# Minibinder changes against a PTS sugar transporter subunit IIA

The target was PTS sugar transporter subunit IIA from a Phycisphaerae bacterium.

Target sequence: MTELTEYLTPERVVVLKSVTKADALGELVDVLVATDGGVSAEELIKEVWKREDLMSTGIGNGLAIPHVRMSGIRLAAMVVGVSRAGIDDYESLDKKPVHIIVLIAAPEGAHETYIRMLAKVADVLKEDTLRQAAIEADEPATIHRILTEGKA

Starting binder: QTEEEIRADFIWQIWYFANLAIELAEDPDNEELIELLKESVKNIRKAVQENPDNKEIQEEVLDDFKENFDNEPAEEFLKEF

Predicted starting complex, target first:
């Protein structure tokens, strides 16, 4: 089991229908709001873009980790979206399409937990075989198992 | 270790440092963030100093990051390289 097990529930994994960064981020925000009723979708997406504008979260190898802290969130949460085709307009530091988007939302003031969640995601998804297996999986339950068990 | 893996590892180290700097700017007396930032700085210096063969890849990563990142504390540290 990976350290993502604590934060990632099966209902917060999706196969993205979106082909743009904006639509993909909206899709993930909708999943979070549907599973955590304390935050409006409008407010959450605004804060995500505010953070994204400071520094791109497309960190290479097809991975992006958009993230936000805000007062309406009671418990740190993680939503994963996977696009086999890739999101071409998601600015990434290696200039390649983004295939896996991990949205992290944390309570205001949870600075340490938030940073540790970023590190846990990157550590799990640095393994090329694991990343490729998640990208090629056709079902959210399979993606969830790959990411939480750490096995292709 | 492939050039792609070397680049990805260094991108991660720089990106992680930059996120720590952003968080610390919002909570500057947070001792745990300060410790994490110090460790991150140490790891970046170690990566640069111990891997001279990676210099071109590391410079490419740093140049791309400096052009696209607007975070004063991160910019100041990264000028070291």

All structures and effects on binding here were computed, and should be read as a model's plausible estimates rather than measurements.

## 1. Glutamate 23 to aspartate, aspartate 27 to glutamate

Changing binder glutamate 23 to aspartate and aspartate 27 to glutamate was predicted to compromise binding, so the starting design remained the reference. In the binder's first helix, Glu23 had formed a salt bridge with target Arg69, hydrogen bonded to His111 and lain against Tyr114 and Ile115. The shorter Asp23 made only a hydrogen bond to Tyr114. In the following loop, Glu27 left target His111 for Arg69, while binder Glu26 lost its bridge to that arginine. The rearranged acids apparently covered this patch less well.

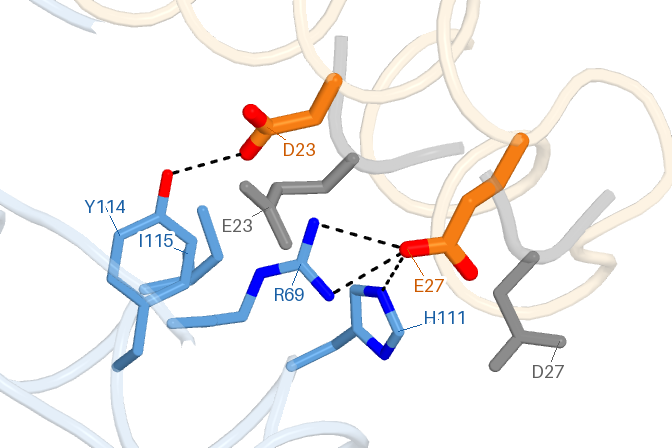
Glutamate 23 to aspartate and aspartate 27 to glutamate, with old side chains gray, new ones orange and target Arg69, His111, Tyr114 and Ile115 blue. Only one of the repeated predictions is pictured each time, with dashes for its possible hydrogen bonds; some don't hold up in repeat predictions, and the text doesn't count them.

## 2. Glutamate 26 to leucine

Introducing glutamate 26 to leucine into the binder lowered its predicted affinity, and the change was dropped. Glu26, at the end of the first helix, had paired with target Arg69, whereas leucine only grazed it. Losing the complementary charge was the likely cause.

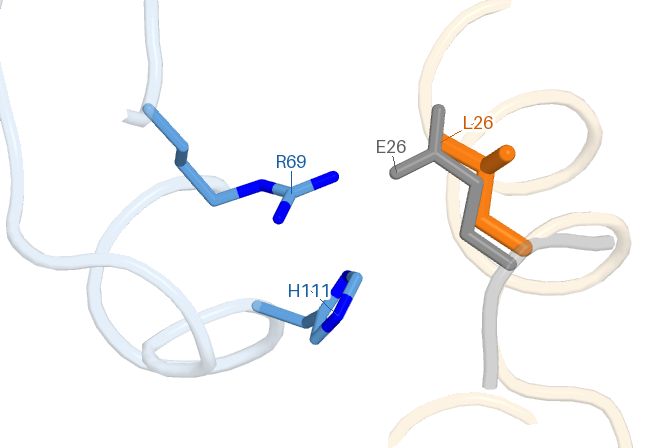
Glutamate 26 to leucine, with target Arg69 and His111.

## 3. Asparagine 19 to glutamate, leucine 36 to phenylalanine

The verdict on binder asparagine 19 to glutamate with leucine 36 to phenylalanine was a predicted gain, and this variant became the reference. Asn19, in the first helix, had hydrogen bonded to target Arg51 and His67. Glu19 turned the Arg51 contact into a salt bridge, kept the His67 bond and the packing on Leu118, and added a hydrogen bond to Tyr114.

In the second helix, Leu36 had hardly reached target Ile115, while the larger Phe36 rested on both Ile115 and Arg116. Charge pairing and fuller packing could each have helped, but neither change was tested alone.

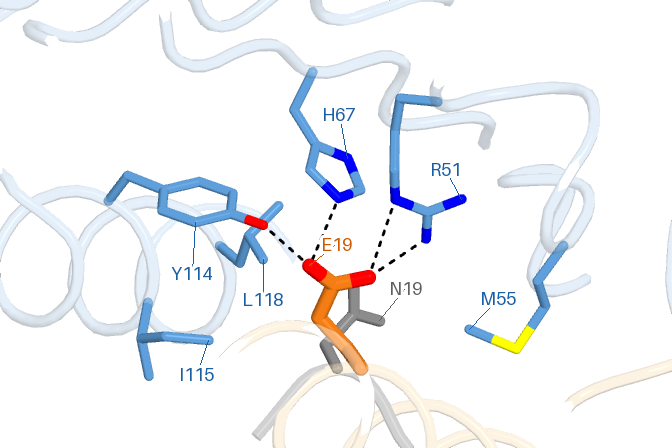
Asparagine 19 to glutamate, with target Arg51, Met55, His67, Tyr114, Ile115 and Leu118.

## 4. Alanine 18 to leucine

Set against the reference, the binder with alanine 18 to leucine was predicted to bind less well and was discarded. Both side chains reached from the first helix to target Met55. Leucine found no additional partner, which suggested that a methyl group already suited the available space.

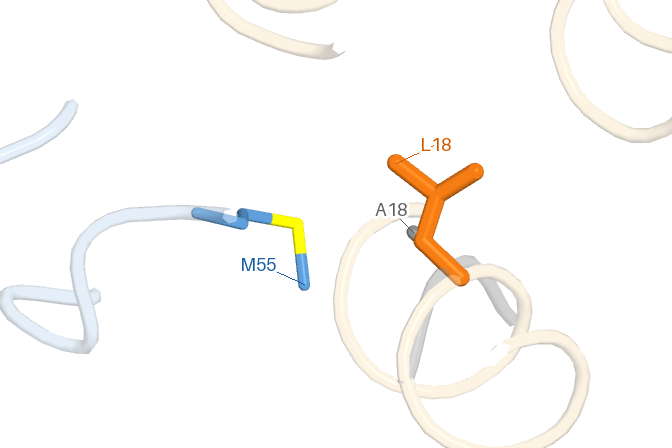
Alanine 18 to leucine, with target Met55.

## 5. Alanine 8 to methionine, isoleucine 11 to valine

Binder alanine 8 to methionine with isoleucine 11 to valine counted as a loser for predicted binding and was not kept. Early in the first helix, Ala8 had only brushed target Asn61, while Met8 lay against Gly60 and Asn61. Val11 touched target Ile59 in place of Ile11's partners, Leu93 and Asp94.

Binder Glu4 also lost its salt bridge to target Lys96 and sat near the like-charged Asp94, and binder Trp15 lost its hydrogen bond to the backbone of target Ser56. The helix seemed to have settled less favorably.

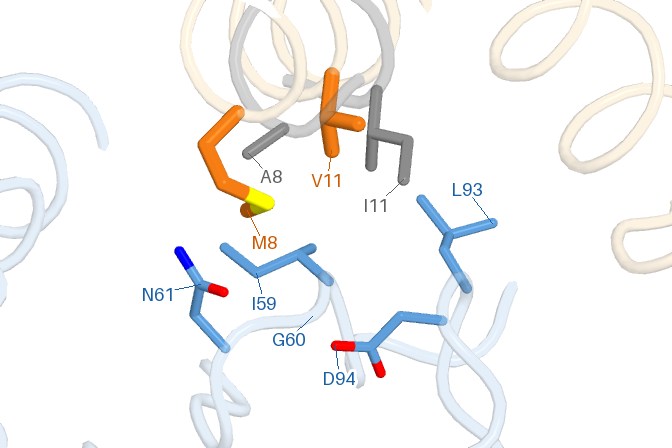
Alanine 8 to methionine and isoleucine 11 to valine, with target Ile59, Gly60, Asn61, Leu93 and Asp94.

## 6. Alanine 8 to methionine

What binder alanine 8 to methionine did by itself was reduce predicted binding, so the reference stood. Met8 again reached target Gly60 and Asn61, but binder Ile11 lost target Asp94 and binder Trp15 lost target Leu93. The long side chain may have gained its contacts at the expense of its neighbors' fit.

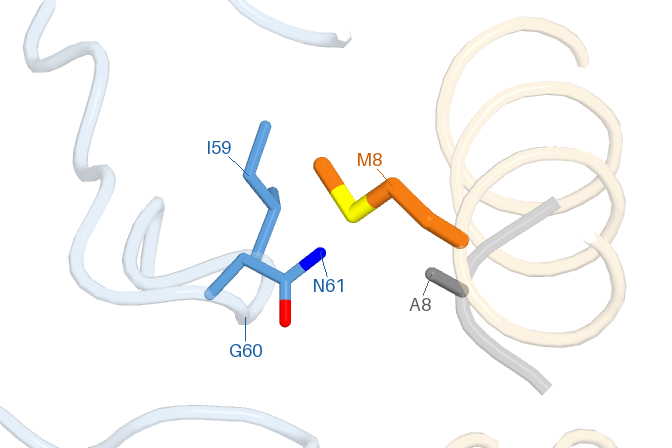
Alanine 8 to methionine, with target Ile59, Gly60 and Asn61.

## 7. Glutamate 5 to histidine

Changing binder glutamate 5 to histidine left predicted binding essentially untouched, and the change was not adopted. Glu5, near the start of the first helix, had no lasting partner on the target. His5 hydrogen bonded to target Asp128, and binder Trp12 regained a contact with target Leu118. A polar bond at the rim may have been worth little because water could satisfy the same groups.

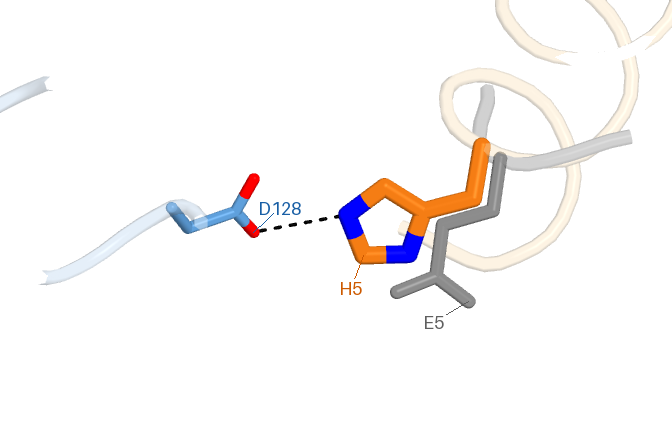
Glutamate 5 to histidine, with target Asp128.

## 8. Leucine 20 to arginine, leucine 33 to glutamate

Introducing leucine 20 to arginine and leucine 33 to glutamate into the binder sharply lowered its predicted affinity, and both were dropped. Leu20 in the first helix had covered target Ile115, and Leu33 in the second had rested on target His111. The variant could not be placed reliably, so its contacts were unknown. Putting charges at two hydrophobic positions plausibly disrupted the interface, the binder's own packing or both.

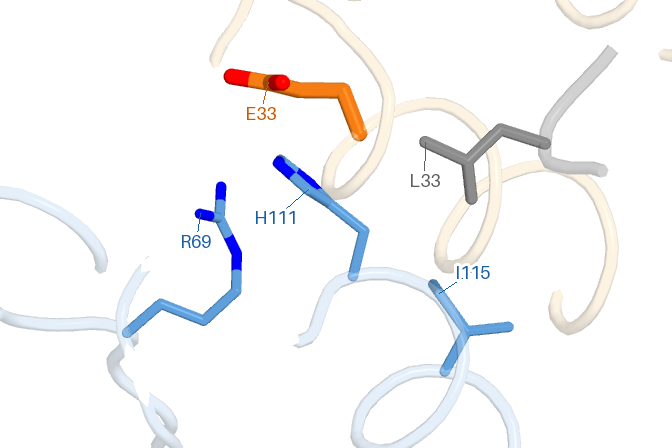
Leucine 33 to glutamate, with the variant laid onto the reference's pose beside target Arg69, His111 and Ile115.

## 9. Asparagine 30 to glutamine

For binder asparagine 30 to glutamine, the verdict was a large predicted loss, leaving the reference in place. Asn30, in the loop between the first two helices, had hydrogen bonded to target Glu112. With glutamine, the modelled binding arrangement became uncertain. One hydrogen bond hardly explained so large an effect, and asparagine may also have helped shape the loop.

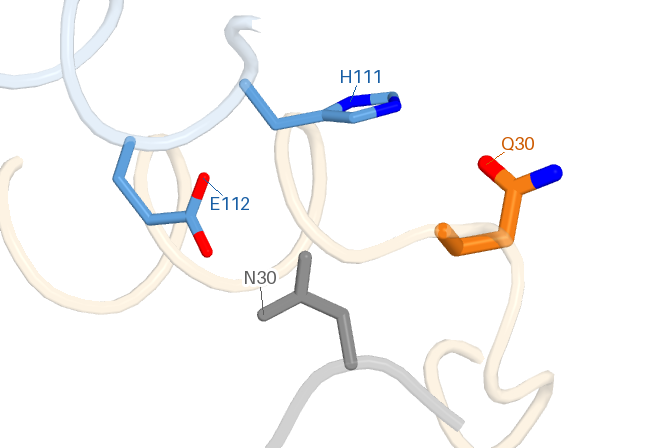
Asparagine 30 to glutamine, with the variant laid onto the reference's pose beside target His111 and Glu112.

## 10. Alanine 8 to methionine, glutamine 13 to tyrosine

Compared with the reference, the binder with alanine 8 to methionine and glutamine 13 to tyrosine was inferior in predicted binding and was set aside. Met8 touched target Gly60, Asn61 and Asp94. Position 13, in the first helix, did not engage the target with either side chain. The result resembled that for Met8 alone, with no sign that tyrosine compensated.

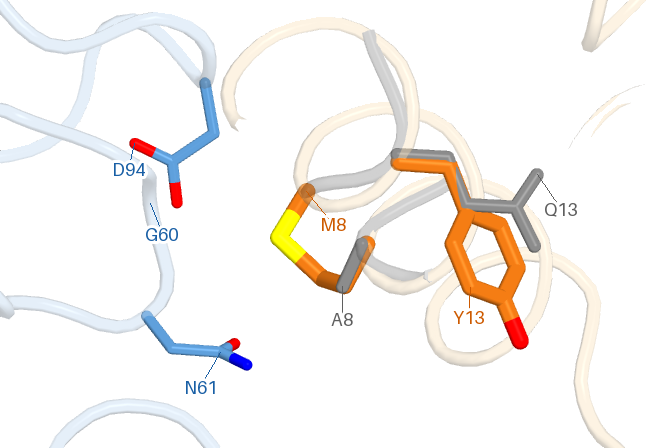
Alanine 8 to methionine and glutamine 13 to tyrosine, with target Gly60, Asn61 and Asp94.

## 11. Glutamine 13 to tyrosine, asparagine 68 to lysine

Binder glutamine 13 to tyrosine with asparagine 68 to lysine counted as a heavy loser for predicted binding and was rejected. Tyr13 again stayed clear of the target. Asn68, in the third helix, had made no persistent contact either, but Lys68 brought a positive charge close to target Lys95. Repulsion was a plausible cause, although the lysine was not tested separately.

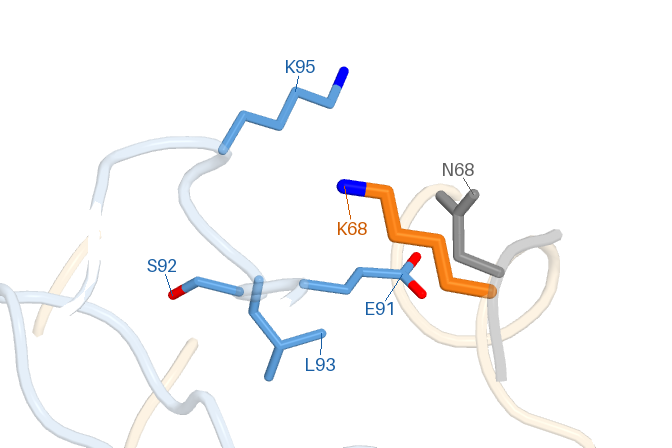
Asparagine 68 to lysine, with target Glu91, Ser92, Leu93 and Lys95.

## 12. Phenylalanine 69 to leucine

Binder phenylalanine 69 to leucine basically left predicted binding as it was, and the reference was retained. From the loop after the third helix, Phe69 had touched target Met55, Ser56 and Leu93. Leu69 kept only Met55, which binder Phe65 no longer reached. The aromatic ring's wider coverage appeared dispensable.

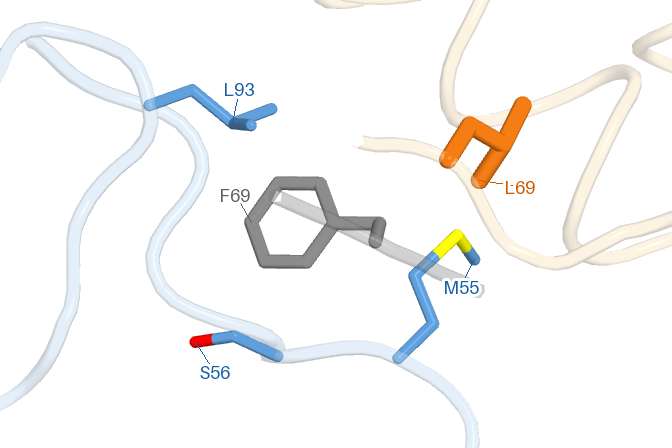
Phenylalanine 69 to leucine, with target Met55, Ser56 and Leu93.

## 13. Glutamate 4 to aspartate, glutamate 19 to lysine

Changing binder glutamate 4 to aspartate and glutamate 19 to lysine was predicted to compromise binding severely, and neither was kept. Glu4, at the start of the first helix, had formed a salt bridge with target Lys96, and Glu19 one with target Arg51. No dependable complex emerged for the variant. Reversing the charge opposite Arg51 seemed the likelier problem, though shortening the acid at position 4 could have contributed.

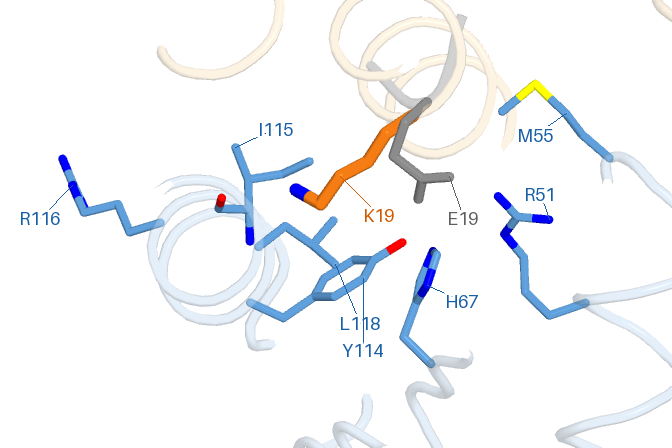
Glutamate 19 to lysine, with the variant laid onto the reference's pose beside target Arg51, Met55, His67, Tyr114, Ile115, Arg116 and Leu118.

## 14. Leucine 20 to phenylalanine, phenylalanine 36 to aspartate

Introducing leucine 20 to phenylalanine and phenylalanine 36 to aspartate into the binder greatly lowered its predicted affinity, and the pair was dropped. Phe20 still lay on target Ile115, but Asp36 gave up the packing on Ile115 and Arg116 and formed no salt bridge in return. Binder Trp15 also lost target Met55 and its hydrogen bond to Ser56. Removing hydrophobic cover from the target helix probably hurt, although crowding by Phe20 could not be excluded.

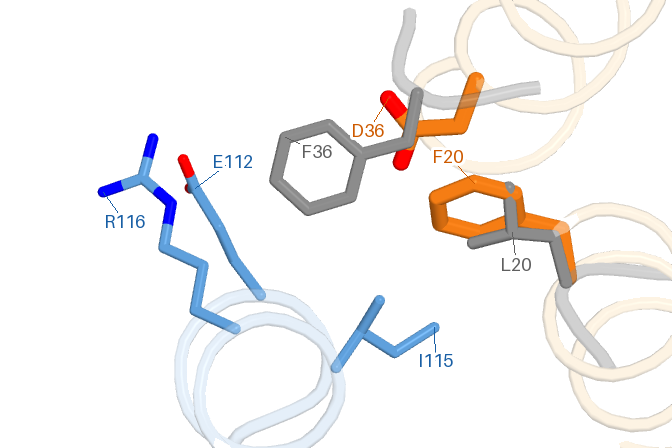
Leucine 20 to phenylalanine and phenylalanine 36 to aspartate, with target Glu112, Ile115 and Arg116.

## 15. Alanine 8 to serine, tryptophan 12 to methionine

The verdict on binder alanine 8 to serine with tryptophan 12 to methionine was a predicted loss, so the reference stayed. Ser8 gained a hydrogen bond to target Asn61. Trp12, in the first helix, had spanned target Ile59, Ala119 and Ala122, and Met12 no longer reached Ala119. Binder Trp15 and Glu19 both lost packing against target His67, and Trp15 lost its Ser56 bond. A flexible methionine may have filled this hydrophobic surface less well than the broad indole ring.

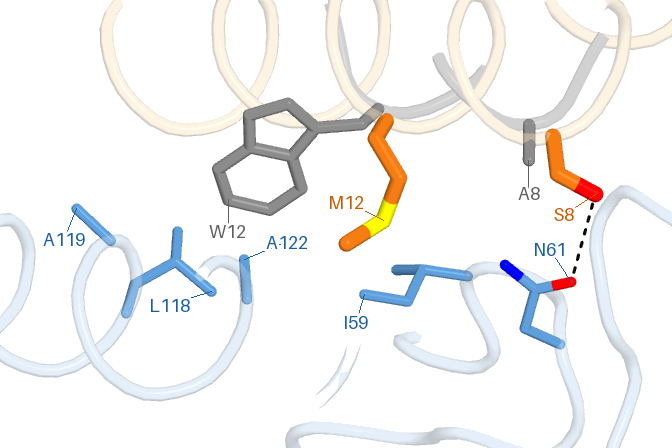
Alanine 8 to serine and tryptophan 12 to methionine, with target Ile59, Asn61, Leu118, Ala119 and Ala122.

## 16. Alanine 8 to threonine, glutamate 19 to isoleucine

Against the reference, the binder with alanine 8 to threonine and glutamate 19 to isoleucine was far inferior in predicted binding and was discarded. Thr8 touched target Asn61 and hydrogen bonded to it. Ile19 rested on target Met55 and His67 but could replace neither the Arg51 salt bridge nor the hydrogen bonds to His67 and Tyr114. Leaving those polar groups without their partner probably cost much, though the threonine's share was unknown.

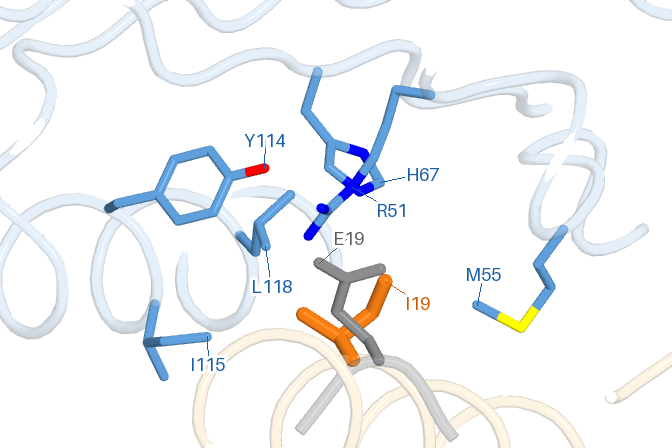
Glutamate 19 to isoleucine, with target Arg51, Met55, His67, Tyr114, Ile115 and Leu118.

## 17. Phenylalanine 69 to valine

Binder phenylalanine 69 to valine counted as a winner for predicted binding, and the variant became the new reference. Val69 kept target Met55 and gave up Ser56 and Leu93. Binder Glu4, Ile11 and Trp15 also lost contacts with target Lys96, Asp94 and Leu118, respectively. The contacts did not explain the gain, since leucine had kept the same single partner without benefit. The smaller, beta-branched valine may have suited the binder's loop better.

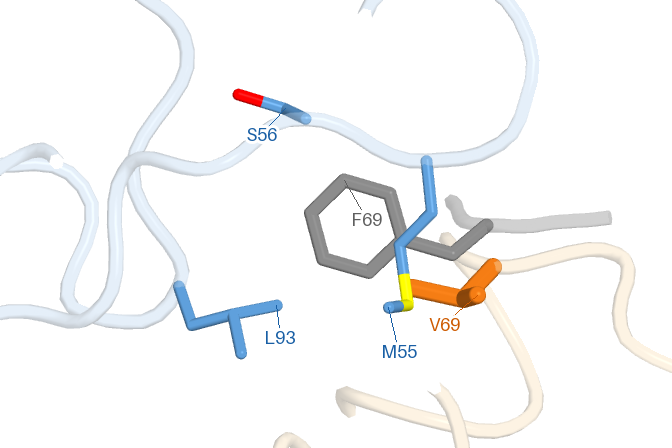
Phenylalanine 69 to valine, with target Met55, Ser56 and Leu93.

## 18. Isoleucine 11 to valine

What binder isoleucine 11 to valine did alone was reduce predicted binding, so isoleucine was retained. Both residues touched target Leu93, and the variant even recovered a few contacts, including the salt bridge from binder Glu4 to target Lys96. The contacts gave no clear reason for the loss, though valine, one carbon smaller, may have fitted less snugly.

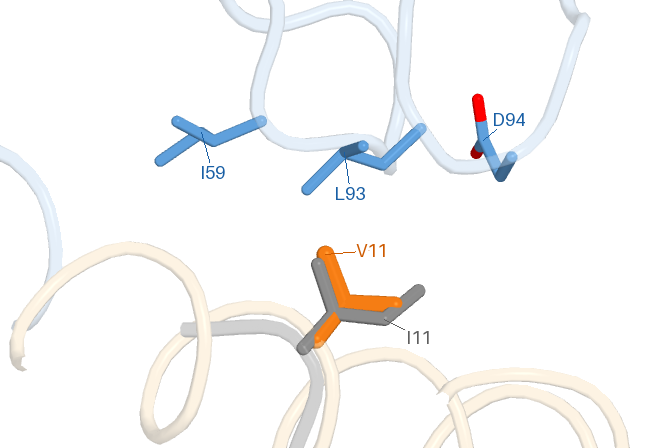
Isoleucine 11 to valine, with target Ile59, Leu93 and Asp94.

## 19. Glutamate 5 to histidine, alanine 8 to methionine

Changing binder glutamate 5 to histidine and alanine 8 to methionine was predicted to compromise binding badly, and the reference stood. His5 found no stable partner this time, while Met8 again lay on target Gly60 and Asn61. Binder Trp15 moved toward target Ile65 and Leu118, losing Met55, Thr57 and the hydrogen bond to Ser56. That displacement may explain why the loss was larger than with Met8 alone on the earlier reference.

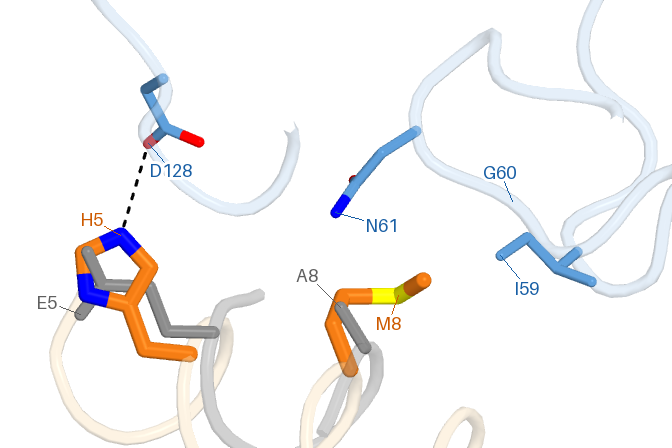
Glutamate 5 to histidine and alanine 8 to methionine, with target Ile59, Gly60, Asn61 and Asp128.

## The resulting design

The best design came from step 17 and carried asparagine 19 to glutamate, leucine 36 to phenylalanine and phenylalanine 69 to valine. It was predicted to bind far better than the starting binder, with a confidently modelled interface.

Final binder: QTEEEIRADFIWQIWYFAELAIELAEDPDNEELIEFLKESVKNIRKAVQENPDNKEIQEEVLDDFKENVDNEPAEEFLKEF

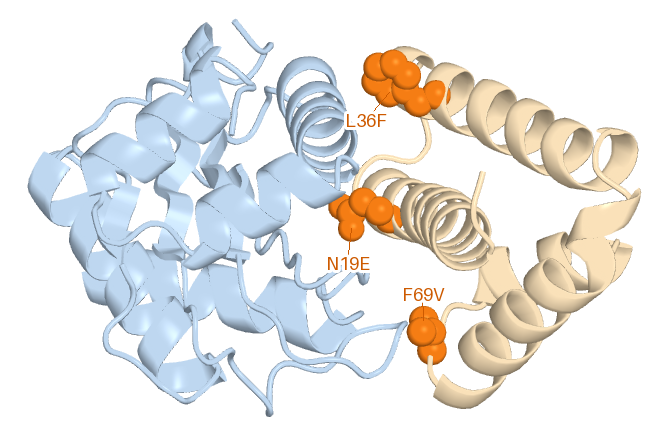
The whole final complex, with the target pale blue, the binder pale orange and the side chains that differ from the start as orange spheres.

## What the predictions favored

The binder's first helix carried most of the interface, with large hydrophobic side chains at its center. Trp12 covered target Ile59, Leu118, Ala119 and Ala122, and Trp15 lay across target Met55, Thr57, Ile59, His67 and Leu93 while hydrogen bonding to the Ser56 backbone. Beside them, the predictions preferred isoleucine to valine at binder position 11 and alanine to leucine at 18.

The target's arginines favored acidic partners, with binder Glu19 facing Arg51 and His67, and binder Glu23 and Glu26 facing Arg69. Binder Tyr16, Leu20, Leu33 and Phe36 supplied hydrophobic cover for target His111 and Ile115, and the intervening loop did much better with asparagine than glutamine at position 30. Target Met55 was surrounded by nonpolar binder residues, including Ile22, Phe65 and position 69, where valine was the best of those tried.

The predictions argued against methionine at binder position 8 and leucine at 26. On the less direct evidence of paired changes, they also disfavored lysine or isoleucine at 19, charges at 20, 33 or 36, and lysine at 68 near target Lys95. Extra hydrogen bonds at the rim brought no evident benefit.